Single-residue variants of a minibinder against ribosome hibernation promoting factor

The target was bacterial ribosome hibernation promoting factor.

Target sequence: MTIRITGRHLDITPALREYVQTRFQRLDRYDLKVGSLQVVLGVEKLRHTAEVVGTVNGKPLQAKTSTREMYASIDELIDRVDAQFRKWKGRLADHKPERVSKSRRRVGTA

Starting binder sequence: GPLSEAEEDALIIRQFRQLLELLKRKMAAKGGGEEEREKVDAFADMYAAFIKVMAQMTQAQKRQMLAEMKAYVESQ

A model of the two together, with the target as the first chain:
Amino acid sequence: MTIRITGRHLDITPALREYVQTRFQRLDRYDLKVGSLQVVLGVEKLRHTAEVVGTVNGKPLQAKTSTREMYASIDELIDRVDAQFRKWKGRLADHKPERVSKSRRRVGTA
Amino acid sequence: GPLSEAEEDALIIRQFRQLLELLKRKMAAKGGGEEEREKVDAFADMYAAFIKVMAQMTQAQKRQMLAEMKAYVESQ
Repeated sequence: MTIRITGRHLDITPALREYVQTRFQRLDRYDLKVGSLQVVLGVEKLRHTAEVVGTVNGKPLQAKTSTREMYASIDELIDRVDAQFRKWKGRLADHKPERVSKSRRRVGTA
Repeated sequence: GPLSEAEEDALIIRQFRQLLELLKRKMAAKGGGEEEREKVDAFADMYAAFIKVMAQMTQAQKRQMLAEMKAYVESQ
């Protein structure tokens, strides 16, 4: 996937850029279509923020994390995005589980 | 003449807000269940985040994001 990485009150070093890119590239395993994707890394006082805004399979994607360390914020951001990708992948593969509707249909005819 | 960047940004923001309101109406028309609420919440989070990150985007990137969200809302 292709992502744009920018800094707010922070210079994006090559090492930091590579870290973000490598982590987001691992999400390619879900085989979801990534559209426009923007990652903004920022610093405010003692807080390091990481935020992503974009589209995946035409759906809106947004997440923001804030911790005292930039790499931790990036890791938490990736964990949240990964959880969302898993949720979307599960919905594409499954509908609602065992339906009360099957039980309800039998009860309804009663 | 052609719109300034600031004028275009204002139109993009207004159109994004209009898409959020349209999505809310579409989701309410579908009954407003858990899935519908999740879609509205995700789009609202996207809108708020988009406003914050616009300064970091090119005009082409802003237009593309708006186009993608228009298509998303229309597909609902």

All structures and effects on binding described here were computed, and none was measured.

The first variant carried Glu38Gln, in the binder's second helix, where the glutamate formed a salt bridge with target Lys87. Predicted affinity was essentially unchanged, and the starting design remained the incumbent, the best design so far and the basis for the next edit. The glutamine made no lasting contact, and binder Met65 lost its contact with target Val53. The salt bridge therefore appeared to contribute little.

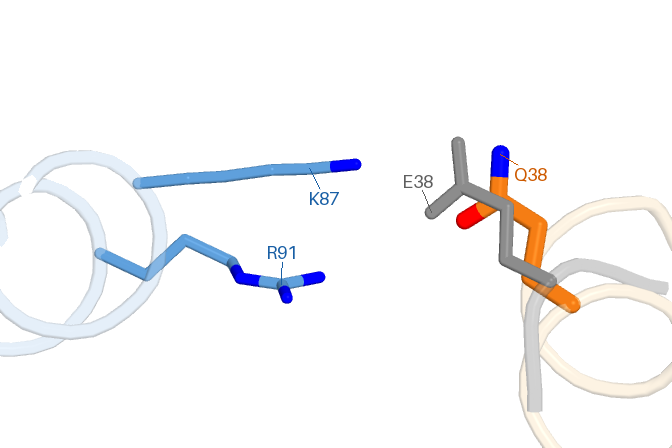
Binder edit Glu38Gln, with the old side chain in gray, the new one in orange, and target Lys87 and Arg91 in blue. In every panel, a dashed line is a polar contact in that particular model; the text goes by what most predictions agree on, which may be fewer bonds.

Met46Glu replaced a second-helix methionine that lay against target Val53, Gly54 and Pro60. Predicted affinity fell steeply, and the edit was discarded. The model could not place this variant on the target with confidence. A likely reason was the cost of stripping water from a carboxylate on a largely nonpolar patch.

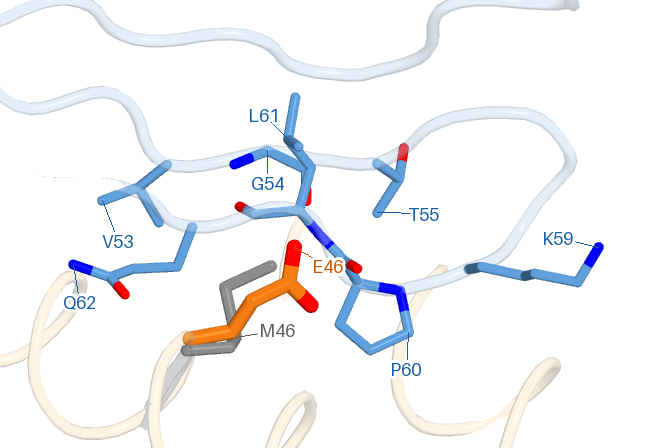
Met46Glu laid onto the incumbent's pose, with target residues including Val53, Gly54 and Pro60.

Ala49Asn altered the next turn of the same helix, where the alanine rested on target Gln62. By the model, this variant was far less likely to bind, and it was set aside. No reliable placement emerged, which suggested that the space around the methyl group could not accommodate a larger, polar amide.

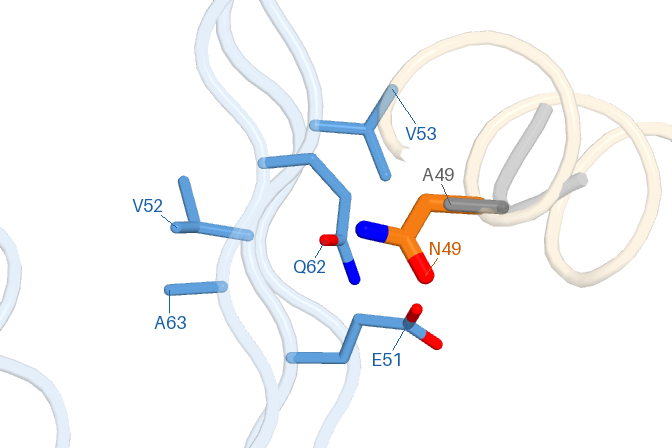
Ala49Asn laid onto the incumbent's pose, with target residues including Glu51, Val53 and Gln62.

Lys52Arg exchanged one basic residue for another in the second helix. The lysine donated a hydrogen bond to the backbone of target Arg8, formed a salt bridge with target Glu51 and sat near the like charge of target Lys64. The result was a large predicted gain, and the variant became the incumbent. Arginine kept the same partners, while binder Gln61 gained a hydrogen bond to target Arg4. The contacts alone did not account for so large an effect, but the broad guanidinium group, with its additional hydrogen-bond donors, may have spanned the backbone and the carboxylate with better geometry.

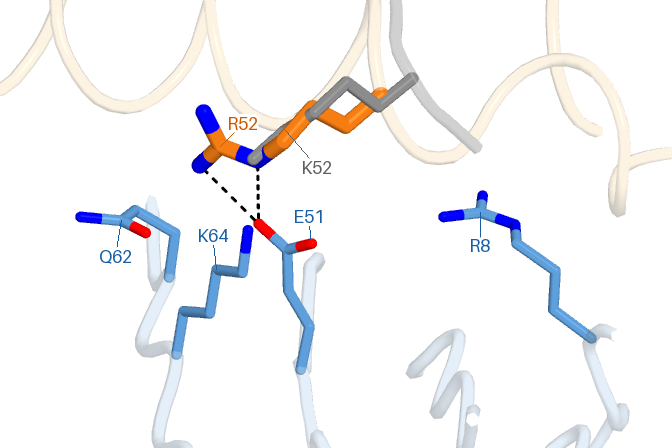
Lys52Arg with target Arg8, Glu51, Gln62 and Lys64.

Glu34Gly removed a second-helix side chain that had no persistent contact with the target. Predicted affinity held level, and the incumbent was retained. The glycine likewise had no partner; elsewhere, binder Glu38 gained a salt bridge with target Lys87 and binder Gln61 lost its hydrogen bond to target Arg4. The position was probably too remote from the interface to matter much.

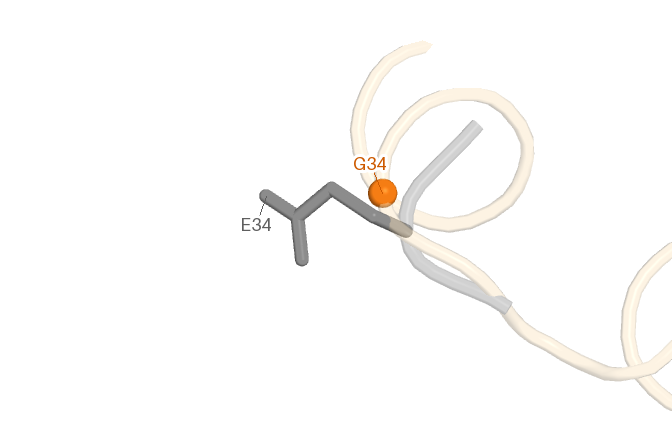
Glu34Gly, with no target residue near enough to be drawn.

In the third helix, Met65Tyr replaced a methionine that contacted target Val53 and Gly54. Predicted affinity fell, so the methionine was kept. The tyrosine preserved both contacts, reached target Thr55 and formed a hydrogen bond to the backbone of target Gly54. These additions did not explain the loss, although a rigid ring may have fitted the strand surface less comfortably than a flexible chain.

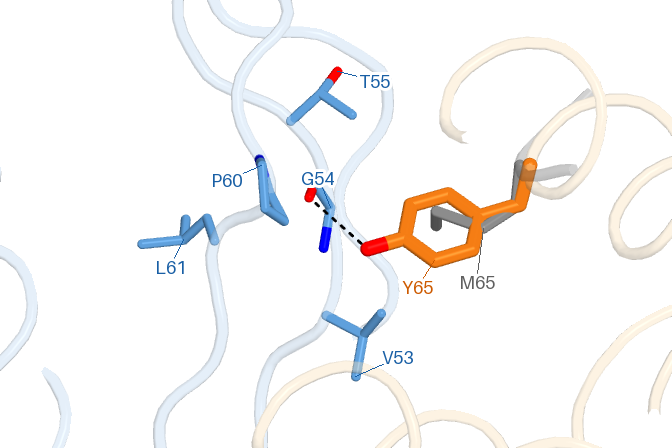
Met65Tyr with target Val53, Gly54, Thr55, Pro60 and Leu61.

Asp45Ala shortened a second-helix residue that leaned on target Gln62. The variant was about as likely to bind as the incumbent, by the model, and was not adopted. The alanine only grazed that glutamine, implying that neither the aspartate's charge nor its closer contact was important.

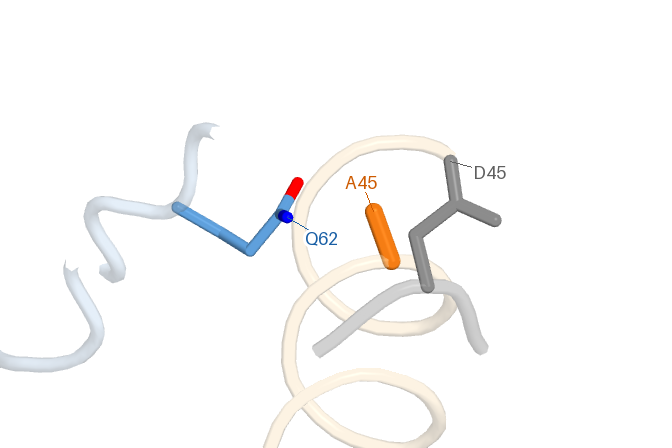
Asp45Ala with target Gln62.

Met46Ala trimmed the methionine that, in the incumbent, touched target Val53 and Pro60. Predicted affinity rose, and the edit was carried forward alongside Lys52Arg. The alanine made only faint contact with target Val53, Pro60 and Gln62, but binder Ala49 now met target Val53, while binder Gln61 lost its hydrogen bond to target Arg4. Removing bulk plausibly let the second helix settle closer to the target's strands. Taken with Met46Glu, the result pointed to a preference for a small, uncharged side chain here.

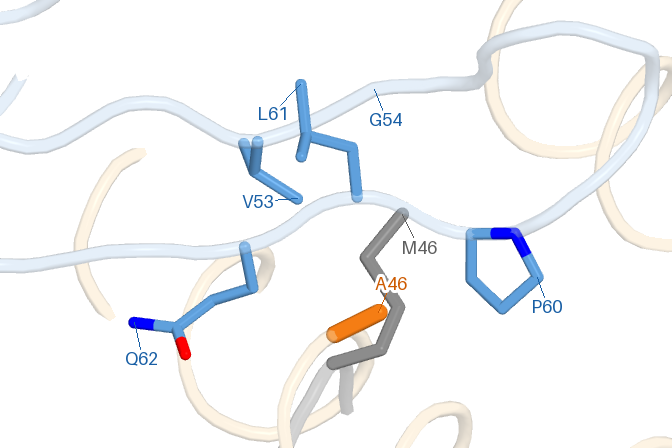
Met46Ala with target Val53, Gly54, Pro60, Leu61 and Gln62.

Glu68Lys reversed a charge in the third helix. The glutamate lay over target Gly35 and Ser36 and formed hydrogen bonds with target Ser36, including its backbone, and target Thr55. A predicted loss followed, and the incumbent stood. The binder adopted a different pose, in which the lysine had no stable partner. Lysine's ammonium group cannot accept hydrogen bonds, so it presumably could not stand in for the carboxylate.

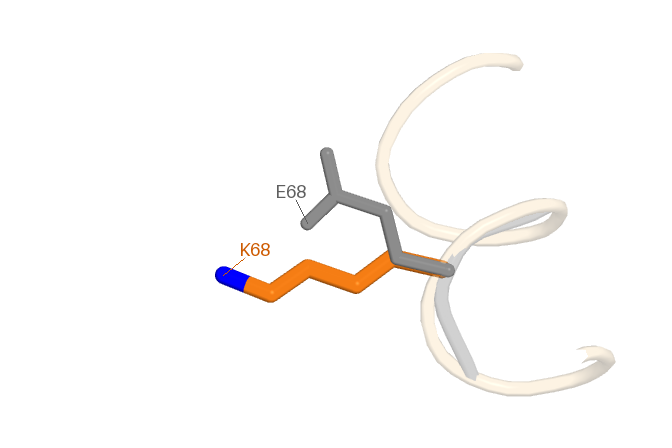
Glu68Lys, with the incumbent laid onto the new pose and no target residue near enough to be drawn.

Arg52Lys restored the original residue, now in the presence of binder Ala46. The arginine linked the backbone of target Arg8 with target Glu51, close to target Lys64. Predicted affinity fell sharply, and arginine was retained. The binder shifted, bringing the lysine against target Tyr19 and Tyr71 and into a salt bridge with target Asp75, while binder Glu68 lost its hydrogen bonds to target Ser36. Positive charge alone seemed insufficient to hold this design in place.

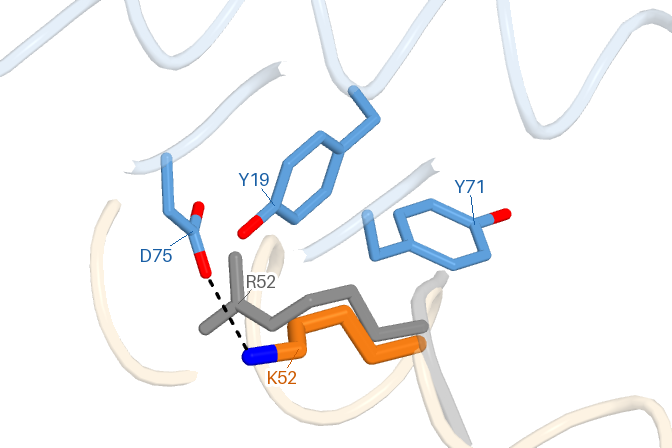
Arg52Lys, with the incumbent laid onto the new pose, beside target Tyr19, Tyr71 and Asp75.

Phe50Ile replaced a second-helix aromatic residue that only brushed target Val53. There was no appreciable change in predicted affinity, and the incumbent stayed. The isoleucine made fuller contact with that valine, apparently without net benefit.

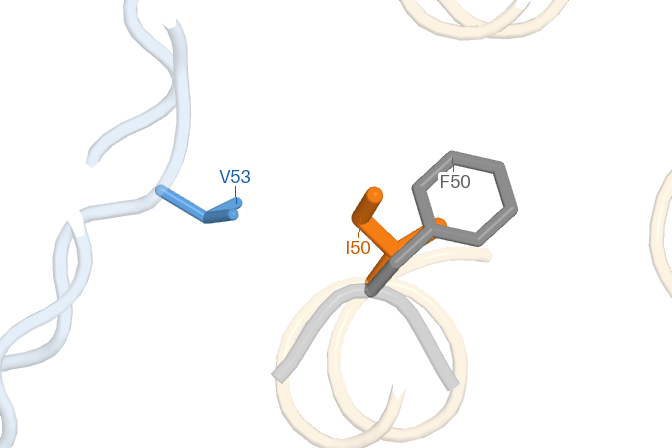
Phe50Ile with target Val53.

Glu68Leu put a nonpolar side chain in place of the glutamate that touched target Gly35 and hydrogen-bonded to target Ser36 and Thr55. The predicted loss was large, and the edit was rejected. The binder took up another pose, leaving the leucine without a consistent contact. Since lysine had also fared poorly, the carboxylate's hydrogen bonds probably helped to anchor the third helix.

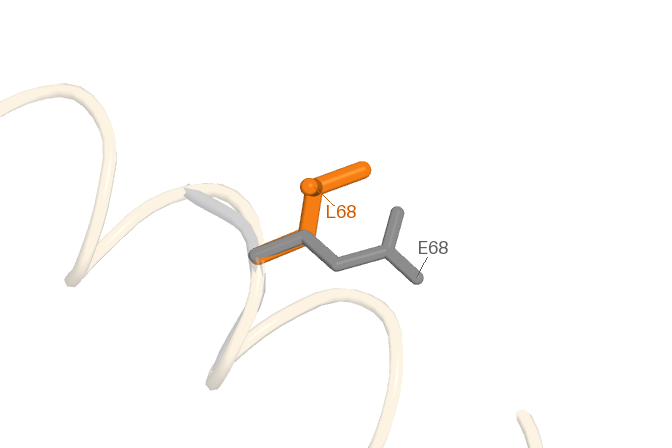
Glu68Leu, with the incumbent laid onto the new pose and no target residue close enough to show.

Ala49Asp introduced a charge where the alanine sat against target Val53 and Gln62. The model rated the variant much less likely to bind, and it was dropped. The binder docked differently, with the aspartate forming a salt bridge to target Arg23. The original site probably had no room for a carboxylate, and the new ion pair did not make up for leaving it.

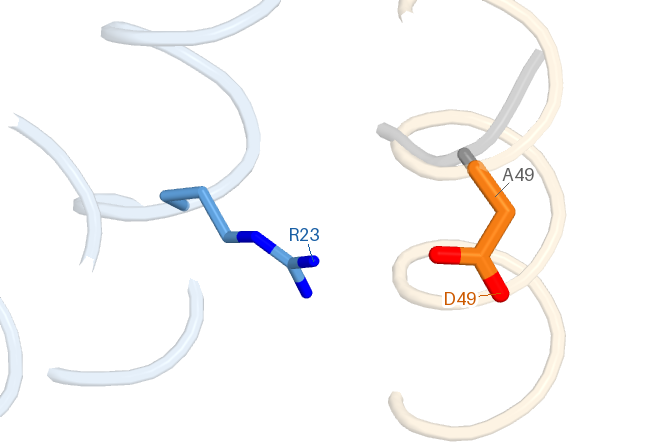
Ala49Asp, with the incumbent laid onto the new pose, beside target Arg23.

Phe50Leu substituted leucine for the phenylalanine in marginal contact with target Val53. Predicted affinity fell, and phenylalanine was kept. Like isoleucine, leucine lay more fully against the valine, so the contacts did not explain why the two fared differently. Their different branching may have affected packing within the binder itself.

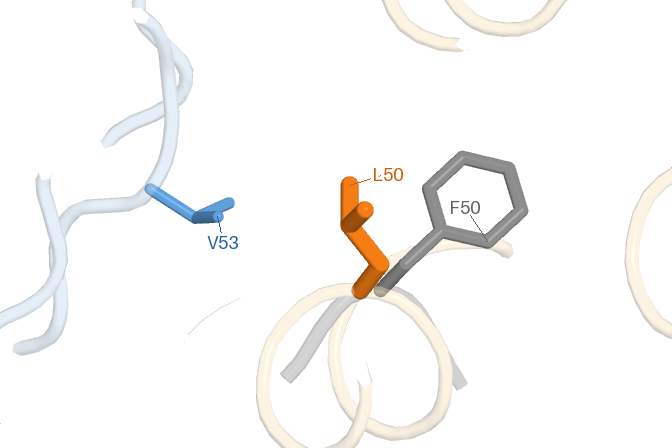
Phe50Leu with target Val53.

Ala49Asn was then made in the Met46Ala + Lys52Arg background, where binder Ala49 contacted both target Val53 and Gln62. It produced a large predicted loss and was not retained. The pose changed, and the asparagine found no regular partner. Because the neutral amide was poorly tolerated, as aspartate had been, size or polarity was a likelier cause than charge alone.

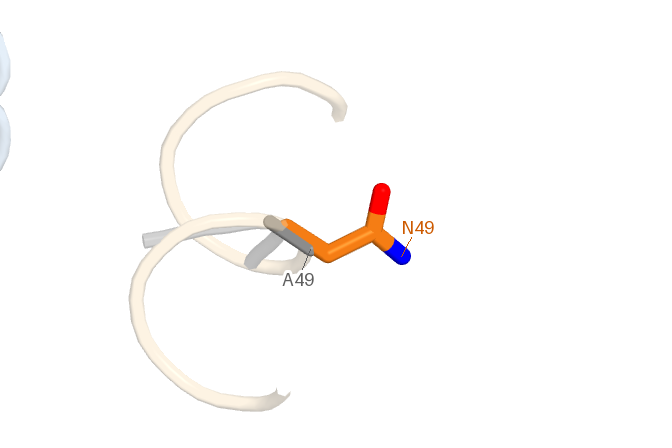
Ala49Asn, with the incumbent laid onto the new pose and no target residue within drawing range.

Val53Arg changed the binder's own Val53, a second-helix residue nestled against target Gln38 and Val40. Predicted affinity fell markedly, leaving the incumbent in place. The binder moved to a different pose, in which the arginine did not durably engage the target. A long, charged side chain was probably incompatible with a site suited to compact, nonpolar valine.

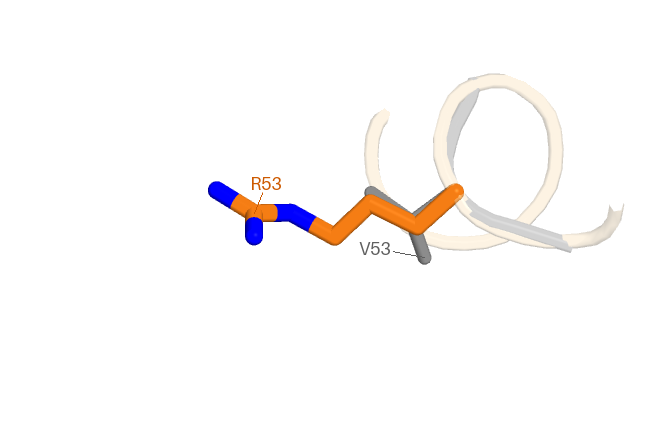
Binder edit Val53Arg, with the incumbent laid onto the new pose and no target residue near enough to be drawn.

Gln61Ile replaced a third-helix glutamine that rested against target Arg4. By the model, the variant was more likely to bind, and it became the incumbent. The isoleucine contacted the same arginine. It may have matched the aliphatic part of that side chain better than glutamine, whose hydrogen bond there had come and gone among earlier variants.

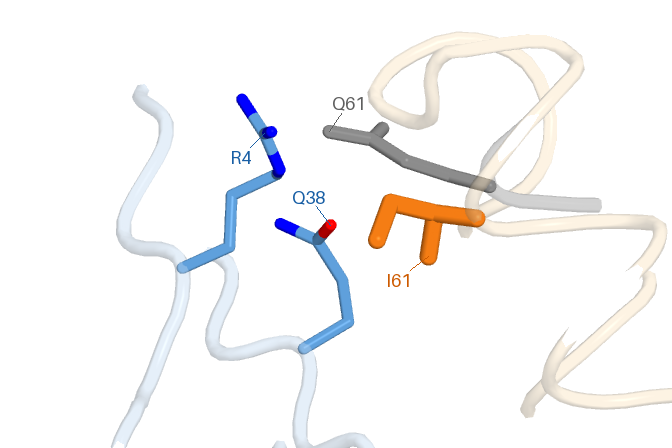
Gln61Ile with target Arg4 and Gln38.

The best design overall was Met46Ala + Lys52Arg + Gln61Ile. Its predicted affinity was far above that of the starting design, and its interface was modelled with confidence.

Final binder sequence: GPLSEAEEDALIIRQFRQLLELLKRKMAAKGGGEEEREKVDAFADAYAAFIRVMAQMTQAIKRQMLAEMKAYVESQ

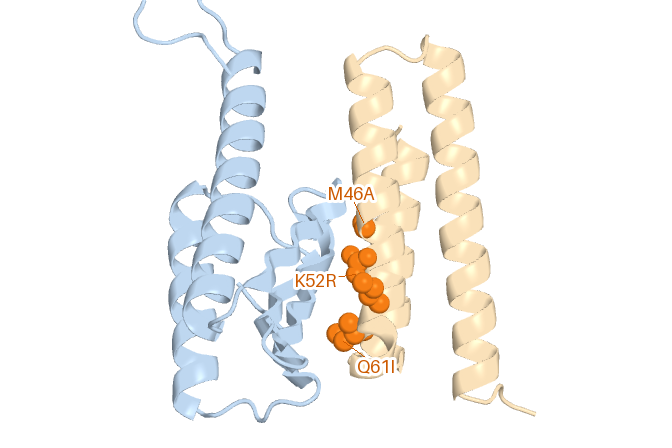
The final complex, with the target in pale blue, the binder in pale orange and the side chains that differ from the start as orange spheres.

Taken together, the predictions favored a binder that laid its second and third helices across the target's strands and secured them with two polar anchors. Binder position 52 called for arginine, strongly preferred to lysine, to link target Glu51 with the backbone of target Arg8. Binder position 68 called for glutamate, which accepted hydrogen bonds from target Ser36 and Thr55 as neither lysine nor leucine could.

Between the anchors, the model preferred compact, nonpolar residues: alanine at binder positions 46 and 49, facing the target surface around Val53 and Gln62, and valine at binder position 53, facing target Val40. In the third helix it preferred isoleucine to glutamine at position 61, against target Arg4, and methionine to tyrosine at position 65, over target Val53 and Gly54. Binder Phe43, Met69 and Tyr72 gathered around target Pro60, but their importance was not tested. Binder positions 34, 38 and 45 tolerated the edits tried, and position 50 accepted isoleucine but did worse with leucine. The predictions argued most strongly against disturbing either anchor and against placing charged or larger polar side chains at binder positions 46, 49 and 53.